# Fitting a helical minibinder to a DsbD N-terminal domain protein

The surface this binder covers is mostly loops: a methionine and a phenylalanine side by side, a neighbouring pair of glycines, and a stretch carrying a cysteine and two prolines. It belongs to the target, a thiol:disulfide interchange protein DsbD N-terminal domain-containing protein from Muribaculaceae.

Target sequence: MIMRKYLYALVMCVCGILPCLGQDDAPIRWQVSVKMTSATQGVAVFKARIAPGWHLYGFNLPAGGPKSTEIDMSQSIGIRFTATLKPDRTPVKVHDSMFDLDLSWWDSDIAFRRPFVVTDAAKAVLKGKISYMGCNDETCSPPKTQSFDKKIGK

The binder has 64 residues and three helices.

Starting sequence: DEELLARMEKYYPAMKNVYDYLKSKGKSEESFANVFDAQALAFGFTEEEAEKFYEWFLEEVAKQ

Predicted complex (target, then binder):
């Protein structure tokens, strides 16, 4: 895997093409932000940009297939979440013939929101990690984890 | 080793399904290798283990 993966990436990079590093070309990209709605109330916002033709796998998928999205906010301090995390849109439910499983996903940009109240303004931080996976009809991005650490109130 | 073989055997049916599906759709061996690598990592294999699993899988599927 490492050598095969490097061989594919090496070929693209040998061409001298700037996108060979792939950072701007990632099929699934996250932006984490906080929106304060009052002095002590806010919303954690997780936006996924999904490249055309790609899908982001949903929450709580069956075992034996792709990695579920998991947004872990448990490292947050100085805030208290007042509801569960909610997607702005219900995921598409699909029987995926490649994995022979009933899966769900988003196939275009999606945001997830979770309201909170500030309990300690001096310490307030939205912190954790996003675990996720996506595929298109030919290839998959491997499961990835992205950390976030957002100071609240600035 | 014994633990790796047991895990590879456990996930062989899932990978066989991916193999058969992509082959039925006329997808390249490179497409299969890519999906295989990603899915092996999703199953908890390390990158080194996934490489061993891929080589073992190709030998096992050829015995069909």
């Amino acid at each position: 895997m490492i050598m095969r993966k490097y061989l594919y990436a090496l070929v693209m990079c040998v061409c001298g093409i700037l996108p060979c590093l792939g950072q701007d070309d990632a099929p699934i990209r996250w932006q984490v932000s906080v929106k304060m709605t009052s002095a002590t109330q806010g919303v954690a916002v997780f936006k996924a940009r999904i490249a055309p033709g790609w899908h982001l796998y949903g929450f709580n998928l069956p075992a034996g297939g792709p990695k579920s999205t998991e947004i872990d906010m448990s490292q947050s301090i100085g805030i208290r979440f007042t509801a569960t995390l909610k997607p702005d849109r219900t995921p598409v439910k699909v029987h995926d013939s490649m994995f022979d499983l009933d899966l769900s996903w988003w196939d275009s940009d999606i945001a997830f929101r979770r309201p909170f109240v500030v309990t300690d303004a001096a310490k307030a931080v939205l912190k954790g990690k996003i675990s996720y996976m996506g595929c298109n009809d030919e290839t998959c991005s491997p499961p990835k984890t992205q950390s976030f650490d957002k100071k609240i109130g600035k | 080793d014994e633990e790796l073989l047991a895990r590879m055997e456990k996930y062989y049916p899932a990978m066989k399904n991916v193999y058969d599906y992509l082959k039925s759709k006329g997808k390249s061996e490179e497409s299969f290798a890519n999906v295989f690598d990603a899915q092996a990592l999703a199953f908890g294999f390390t990158e080194e283990e996934a490489e061993k699993f891929y080589e073992w899988f190709l030998e096992e599927v050829a015995k069909q």

All structures and binding outcomes here come from computation, and none has been measured. Each mutant is made from the incumbent, the best design so far, and compared with it.

## Helix 2 and its surroundings

What does E30R/D37N/Q39R do to the starting design? It comes out far behind in the prediction, with no reliable placement on the target. On the incumbent's helix 2, E30 grazes target Y8, D37 forms a salt bridge with target R4, and Q39 lies against target F99 while hydrogen-bonding to the backbone of G65. A charged arginine may suit that partly nonpolar site poorly, though any of the mutations could contribute.

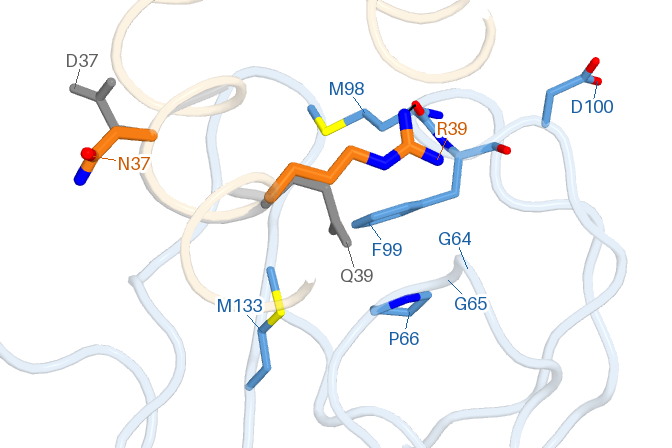
Q39R and D37N with target G65, M98 and F99, showing old side chains in gray, new ones in orange and target residues in blue. Dashes in these pictures mark polar contacts in a single prediction; only those that persist from model to model count as bonds in the text.

How does A38F/L41F fare? It scores far below the incumbent, and its position becomes uncertain. Binder A38 normally sits against target C140 and P142, and binder L41 against target P143. Two aromatic rings may be too bulky for a helix lying so close to this loop.

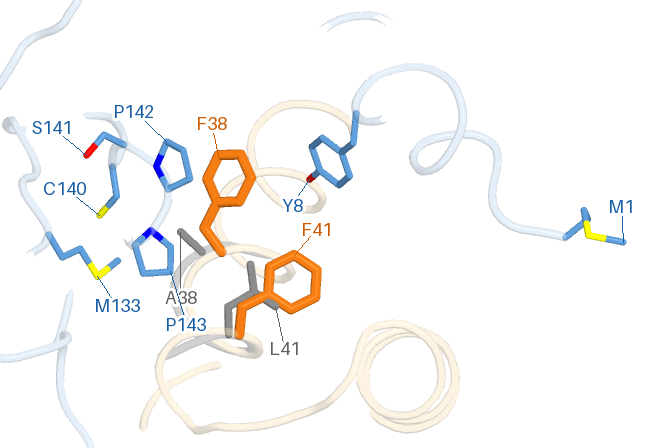
A38F and L41F with target C140, P142 and P143.

Where does V18E/D37W land? Far behind in the prediction, without a convincing complex. V18, on binder helix 1, contacts target M98 and F99, where a glutamate would probably lose water without gaining a charged partner. D37W also removes the acid that pairs with target R4.

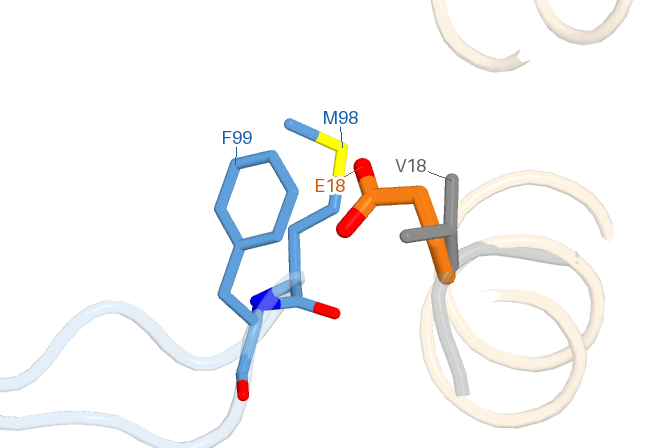
V18E, laid onto the earlier design's pose, with target M98 and F99.

What follows from D37N/K52E? This mutant comes out ahead in the prediction and becomes the incumbent. The salt bridge to target R4 disappears, and neither N37 nor position 52, on binder helix 3, has a lasting target contact. Binder E47, E51 and Y54 also release target K5, M1 and R4, respectively. These contacts with the target's N-terminus seem dispensable, but their loss does not explain the gain.

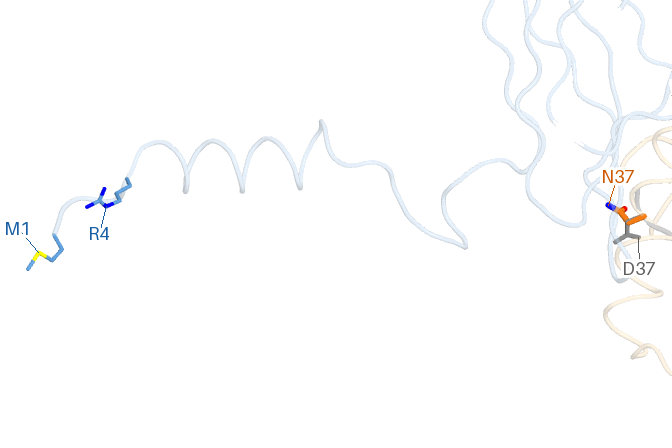
D37N with target M1 and R4.

## The glycine pair and the proline pair

How does K27F/A42D/F43I compare? It scores far below the incumbent and finds no dependable binding position. Beforehand, K27 in the binder's loop rests on target E138, while on helix 2, A42 meets target M133 and P143, and F43 meets target G64. An aspartate among nonpolar neighbours is a plausible cause, as is losing a positive charge beside target E138.

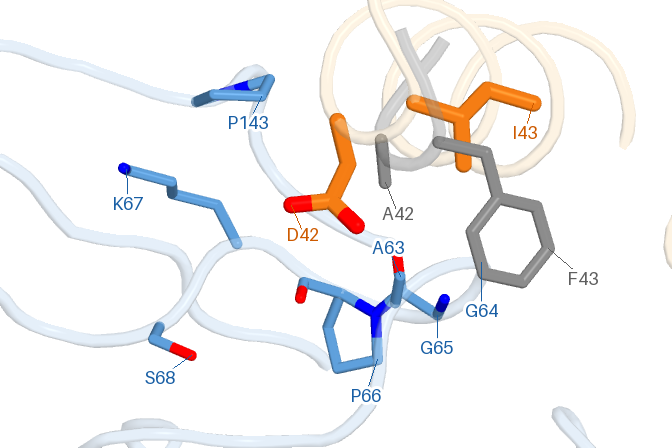
A42D and F43I with target G64, P66 and P143.

What happens with Q39R/L41F? The prediction puts it far behind, with the complex unresolved. Both helix 2 mutations have appeared with other partners, to the same effect. Arginine may disturb the fit at target G65 and F99, and phenylalanine the fit at target P143.

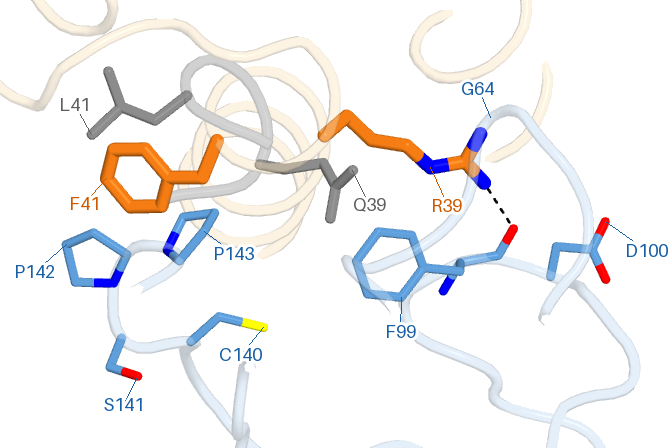
Q39R and L41F with target G64, F99 and P143.

And with L41F/F43M? This mutant scores below the incumbent. Binder F41 still reaches target P143, but M43 only brushes target G64, and binder A42 loses its contact with P143. Since L41F here permits a defined complex, Q39R looks the likelier source of the previous mutant's larger drop.

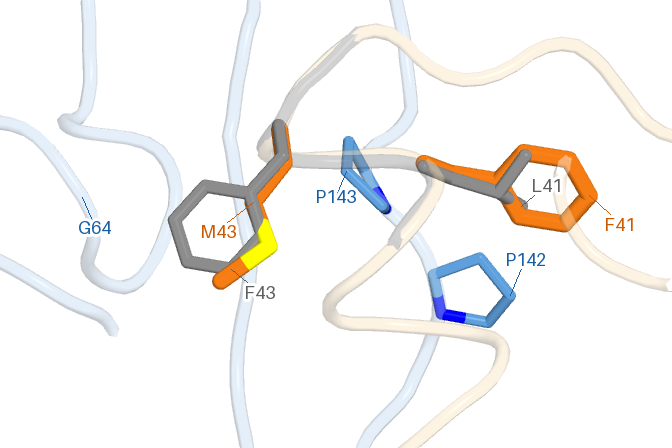
L41F and F43M with target G64, P142 and P143, the old binder laid onto the new pose.

What comes of A38I/F43N? It scores about level with the incumbent and is not kept. Binder I38 contacts target M133 and C140, while N43 hydrogen-bonds to the backbone of target G64 and G65, which glycine leaves accessible. The binder shifts: its Y11, A14 and Q39 gain contacts with target G64, but its S31 releases target E138 and its V35 leaves target T139 and C140. Gains on one loop apparently offset losses on another.

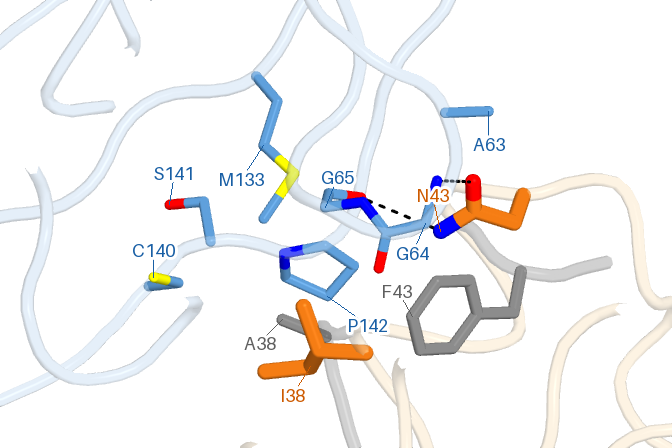
A38I and F43N with target G64, G65, M133 and C140.

Where does L22V/L41I/F43Q stand? It comes out behind in the prediction. Binder I41 keeps the contact with target P143, and binder Q43 and K27 gain hydrogen bonds to the backbone of target G65 and D137, respectively. However, the shorter V22 on helix 1 hardly reaches target M98, and binder A42 leaves target M133. The lost nonpolar packing may outweigh the new bonds.

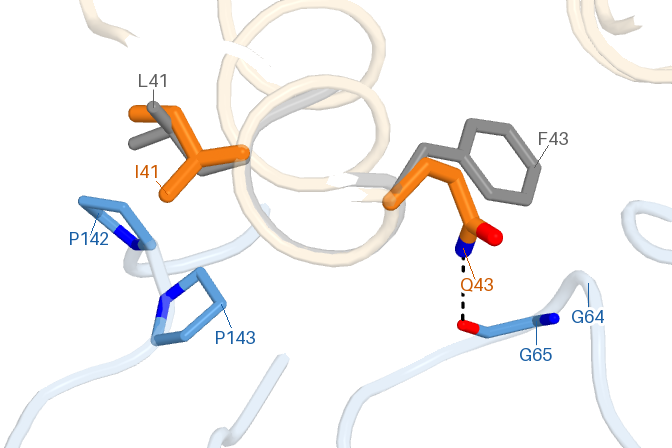
F43Q and L41I with target G64, G65 and P143, the old binder laid onto the new pose.

## The face formed by helices 1 and 2

What is the effect of A14E/S31T/N34D? It scores far below the incumbent, and no clear arrangement emerges. In the incumbent, A14 on helix 1 skims target G64; on helix 2, S31 hydrogen-bonds to the backbone of target E138 and N34 touches target T139. An added acid near target D137 and E138 may be repelled, and threonine's extra methyl could hinder the hydrogen bond.

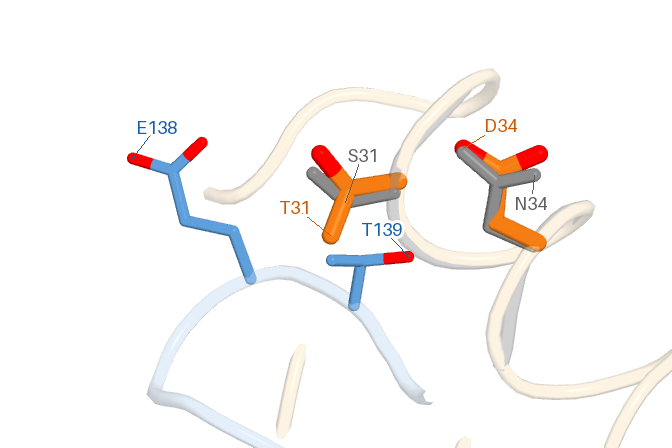
N34D and S31T, laid onto the earlier design's pose, with target E138 and T139.

How does N17Y/L41M turn out? Far behind in the prediction. On binder helix 1, N17 only grazes the target, whereas Y17 presses against target F99 and D100. Binder M41 retains the contact with target P143, but L22 loses target M98. The tyrosine may make its contacts at the expense of packing farther along the helix, although L41M could share the blame.

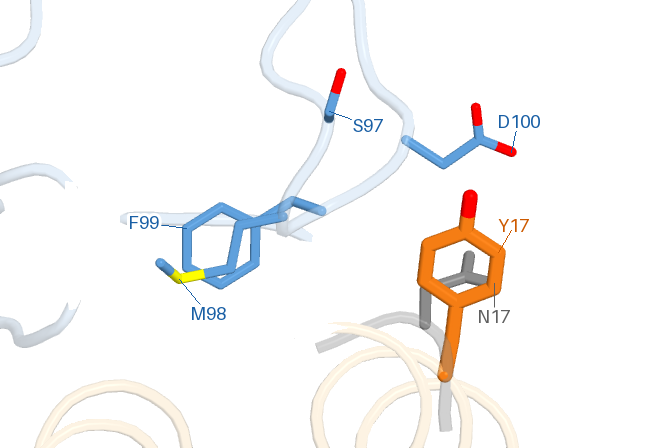
N17Y with target M98, F99 and D100.

What about L41W/F43L? It scores far below the incumbent. The new helix 2 side chains keep their respective target partners, P143 and G64, and binder Q39 adds a hydrogen bond to the G64 backbone. Tryptophan may be awkwardly large, but the contacts do not account for the drop.

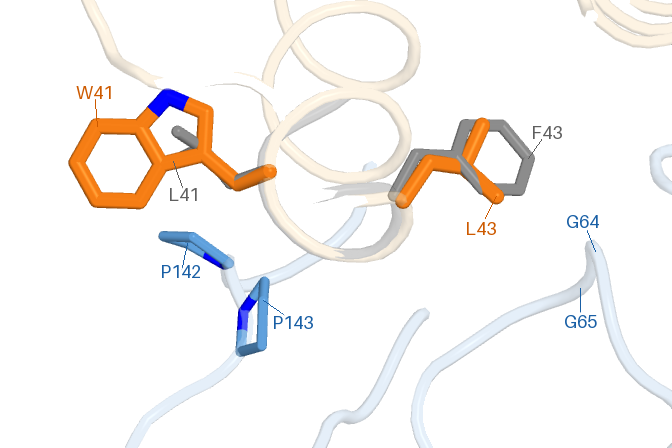
L41W and F43L with target G64, P142 and P143.

What does N17R/Q39F bring? The mutant comes out far behind in the prediction. Binder R17 hydrogen-bonds to the backbone of target M98, and F39 trades glutamine's hydrogen bond for broad contact with target G65, P66, F99, M133, C135 and C140. Meanwhile binder Y21 loses target S97, and binder V35 loses target M98. The larger side chains may be displacing their neighbours, so a well-surrounded residue need not mean a better interface.

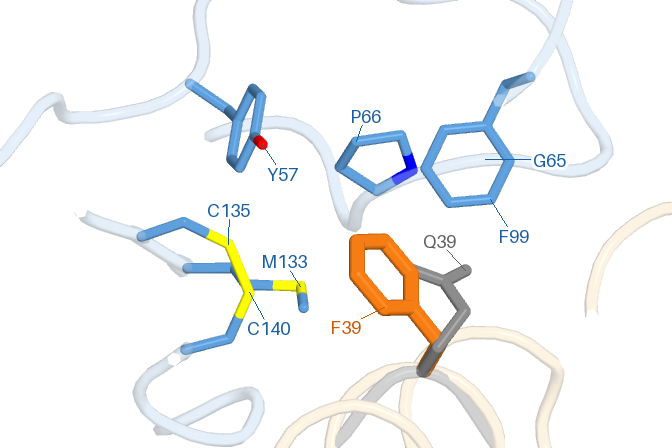
Q39F with target P66, F99, M133 and C140, the old binder laid onto the new pose.

How does L22E/L41V/F43H perform? It scores far below the incumbent and cannot be placed with confidence. L22E puts a charge where leucine covers target M98, a likely penalty. The shorter valine facing target P143 and the more polar histidine facing target G64 may add to it.

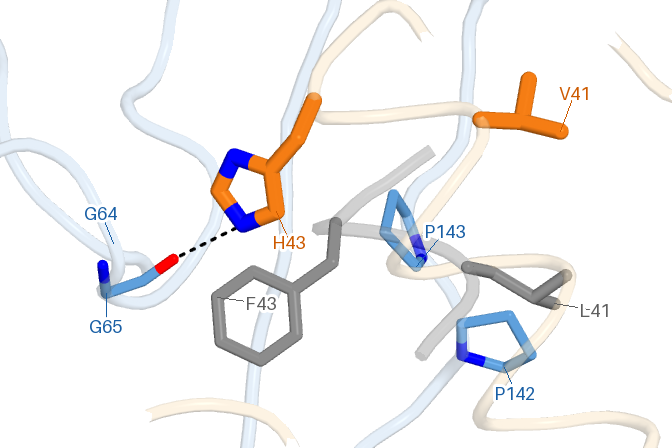
F43H and L41V with target G64, P142 and P143.

Where does A14H/S31K come out? Far behind in the prediction, with no settled position. Both mutations enlarge small binder residues lying close to target loops, A14 by target G64 and S31 by target E138. Lysine might seem a match for that glutamate, but serine bonds to its backbone, a short reach that lysine probably cannot reproduce.

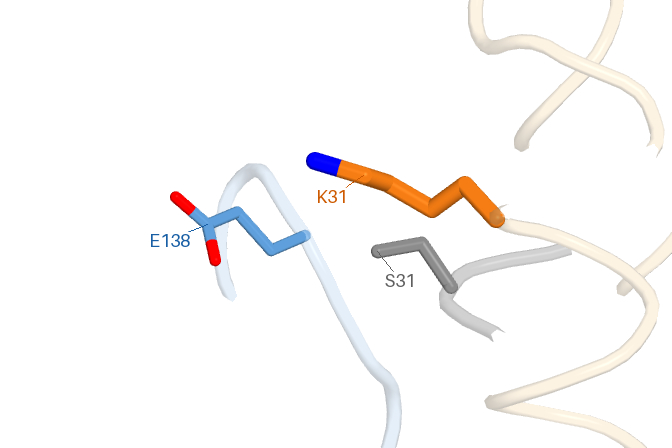
S31K with target E138.

What results from N17G/V35S/F43L? It scores far below the incumbent and yields no trustworthy complex. V35, in the middle of the binder's contact face, spans target M98, T139 and C140, which a small polar serine is unlikely to do. Glycine may also loosen helix 1, and the effect of F43L beside target G64 cannot be separated out.

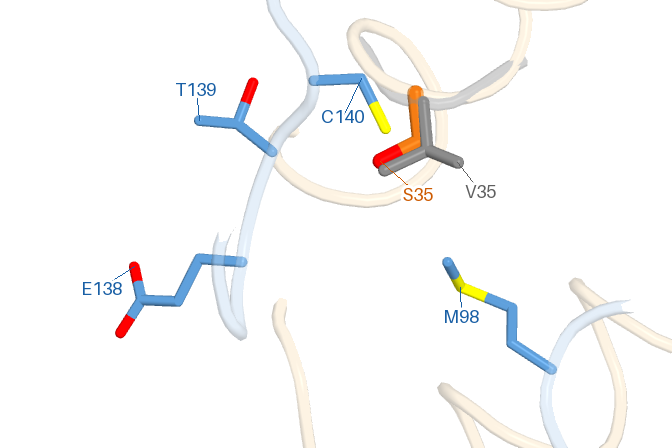
V35S, laid onto the earlier design's pose, with target M98, T139 and C140.

## Around target G64 and F99

How does E29P/F43L fare? It scores above the incumbent, and both mutations are carried forward. Binder L43 stays against target G64, Q39 gains a hydrogen bond to that glycine's backbone, and binder A42 picks up target P66. Position 29 has no stable target contact, but proline may steady the start of helix 2. Neither mutation can take sole credit, though the result suggests that the earlier F43L mutants suffer mainly from their other changes.

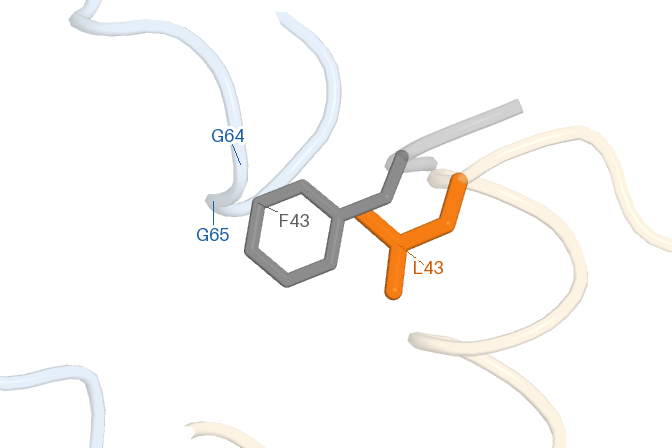
F43L with target G64 and G65.

What does E9K/M15Q/Q39L do? It comes out ahead in the prediction and takes over as incumbent. Binder L39 gives up glutamine's hydrogen bonds but still nestles against target G65 and F99. Binder V35 gains contact with F99, while A42 loses target M133. Leucine may suit this site by being nonpolar, unlike arginine, and less bulky than phenylalanine. Positions 9 and 15 on helix 1 make no persistent target contact, yet could contribute through the fold.

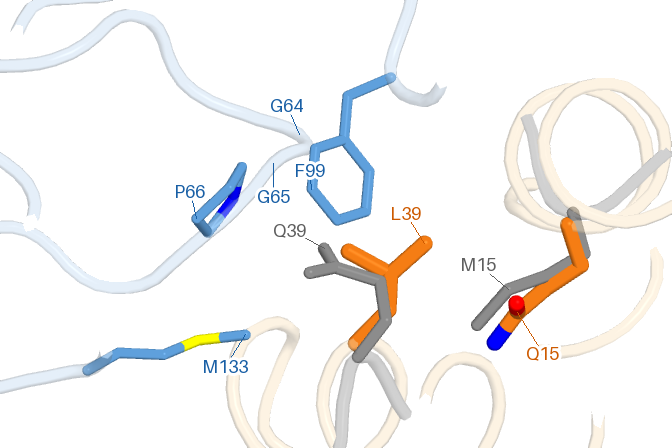
Q39L and M15Q with target G65, F99 and M133.

How does N17T/A42G compare? It scores far below the incumbent. By now binder N17 hydrogen-bonds to the backbone of target S97 and M98. T17 instead leans on target F99 and D100, and binder L22 loses target M98, the same pattern seen with Y17. On helix 2, glycine lacks the methyl that rests against target P66 and K67, and it may also weaken the helix.

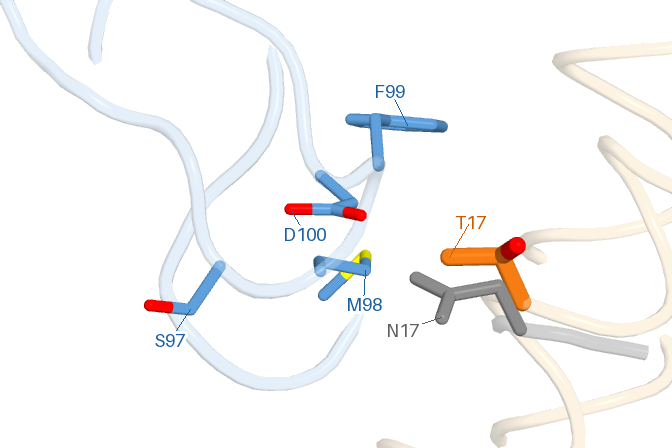
N17T with target S97, M98, F99 and D100.

## The interface as a whole

The best design carries E9K/M15Q/E29P/D37N/Q39L/F43L/K52E. It scores far above the starting design, and its interface is predicted with confidence.

Final sequence: DEELLARMKKYYPAQKNVYDYLKSKGKSPESFANVFNALALALGFTEEEAEEFYEWFLEEVAKQ

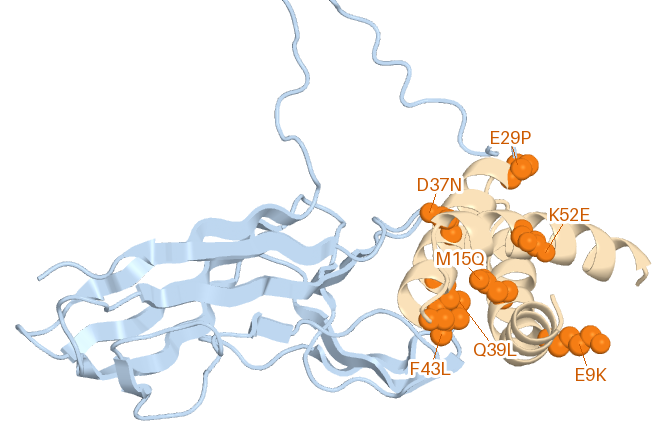
The final complex, with the target pale blue, the binder pale orange and side chains that differ from the start as orange spheres.

The predictions favor a nonpolar cover for target M98 and F99, supplied by binder V18, Y21, L22, V35 and L39. Short polar side chains border it: binder N17 bonds to the backbone of target S97 and M98, S31 to the backbone of target E138, and N34 to target T139. Binder K27 adds a salt bridge with target E138.

Farther along helix 2, they favor modest nonpolar side chains: leucine at 41 against target P143, alanine at 42 against target P66 and K67, and leucine at 43 against target G64. Every mutant that replaces binder L41 falls behind, whereas position 43 appears more tolerant. Salt bridges to the target's N-terminus seem unnecessary.

Because the mutations come in groups, advice on any single position is an inference. The predictions argue against charges at binder positions 18, 22, 39 and 42, aromatic rings at 38, 39 and 41, and replacing N17, S31 or V35. They favor keeping the packing around target M98 intact over adding contacts at its expense.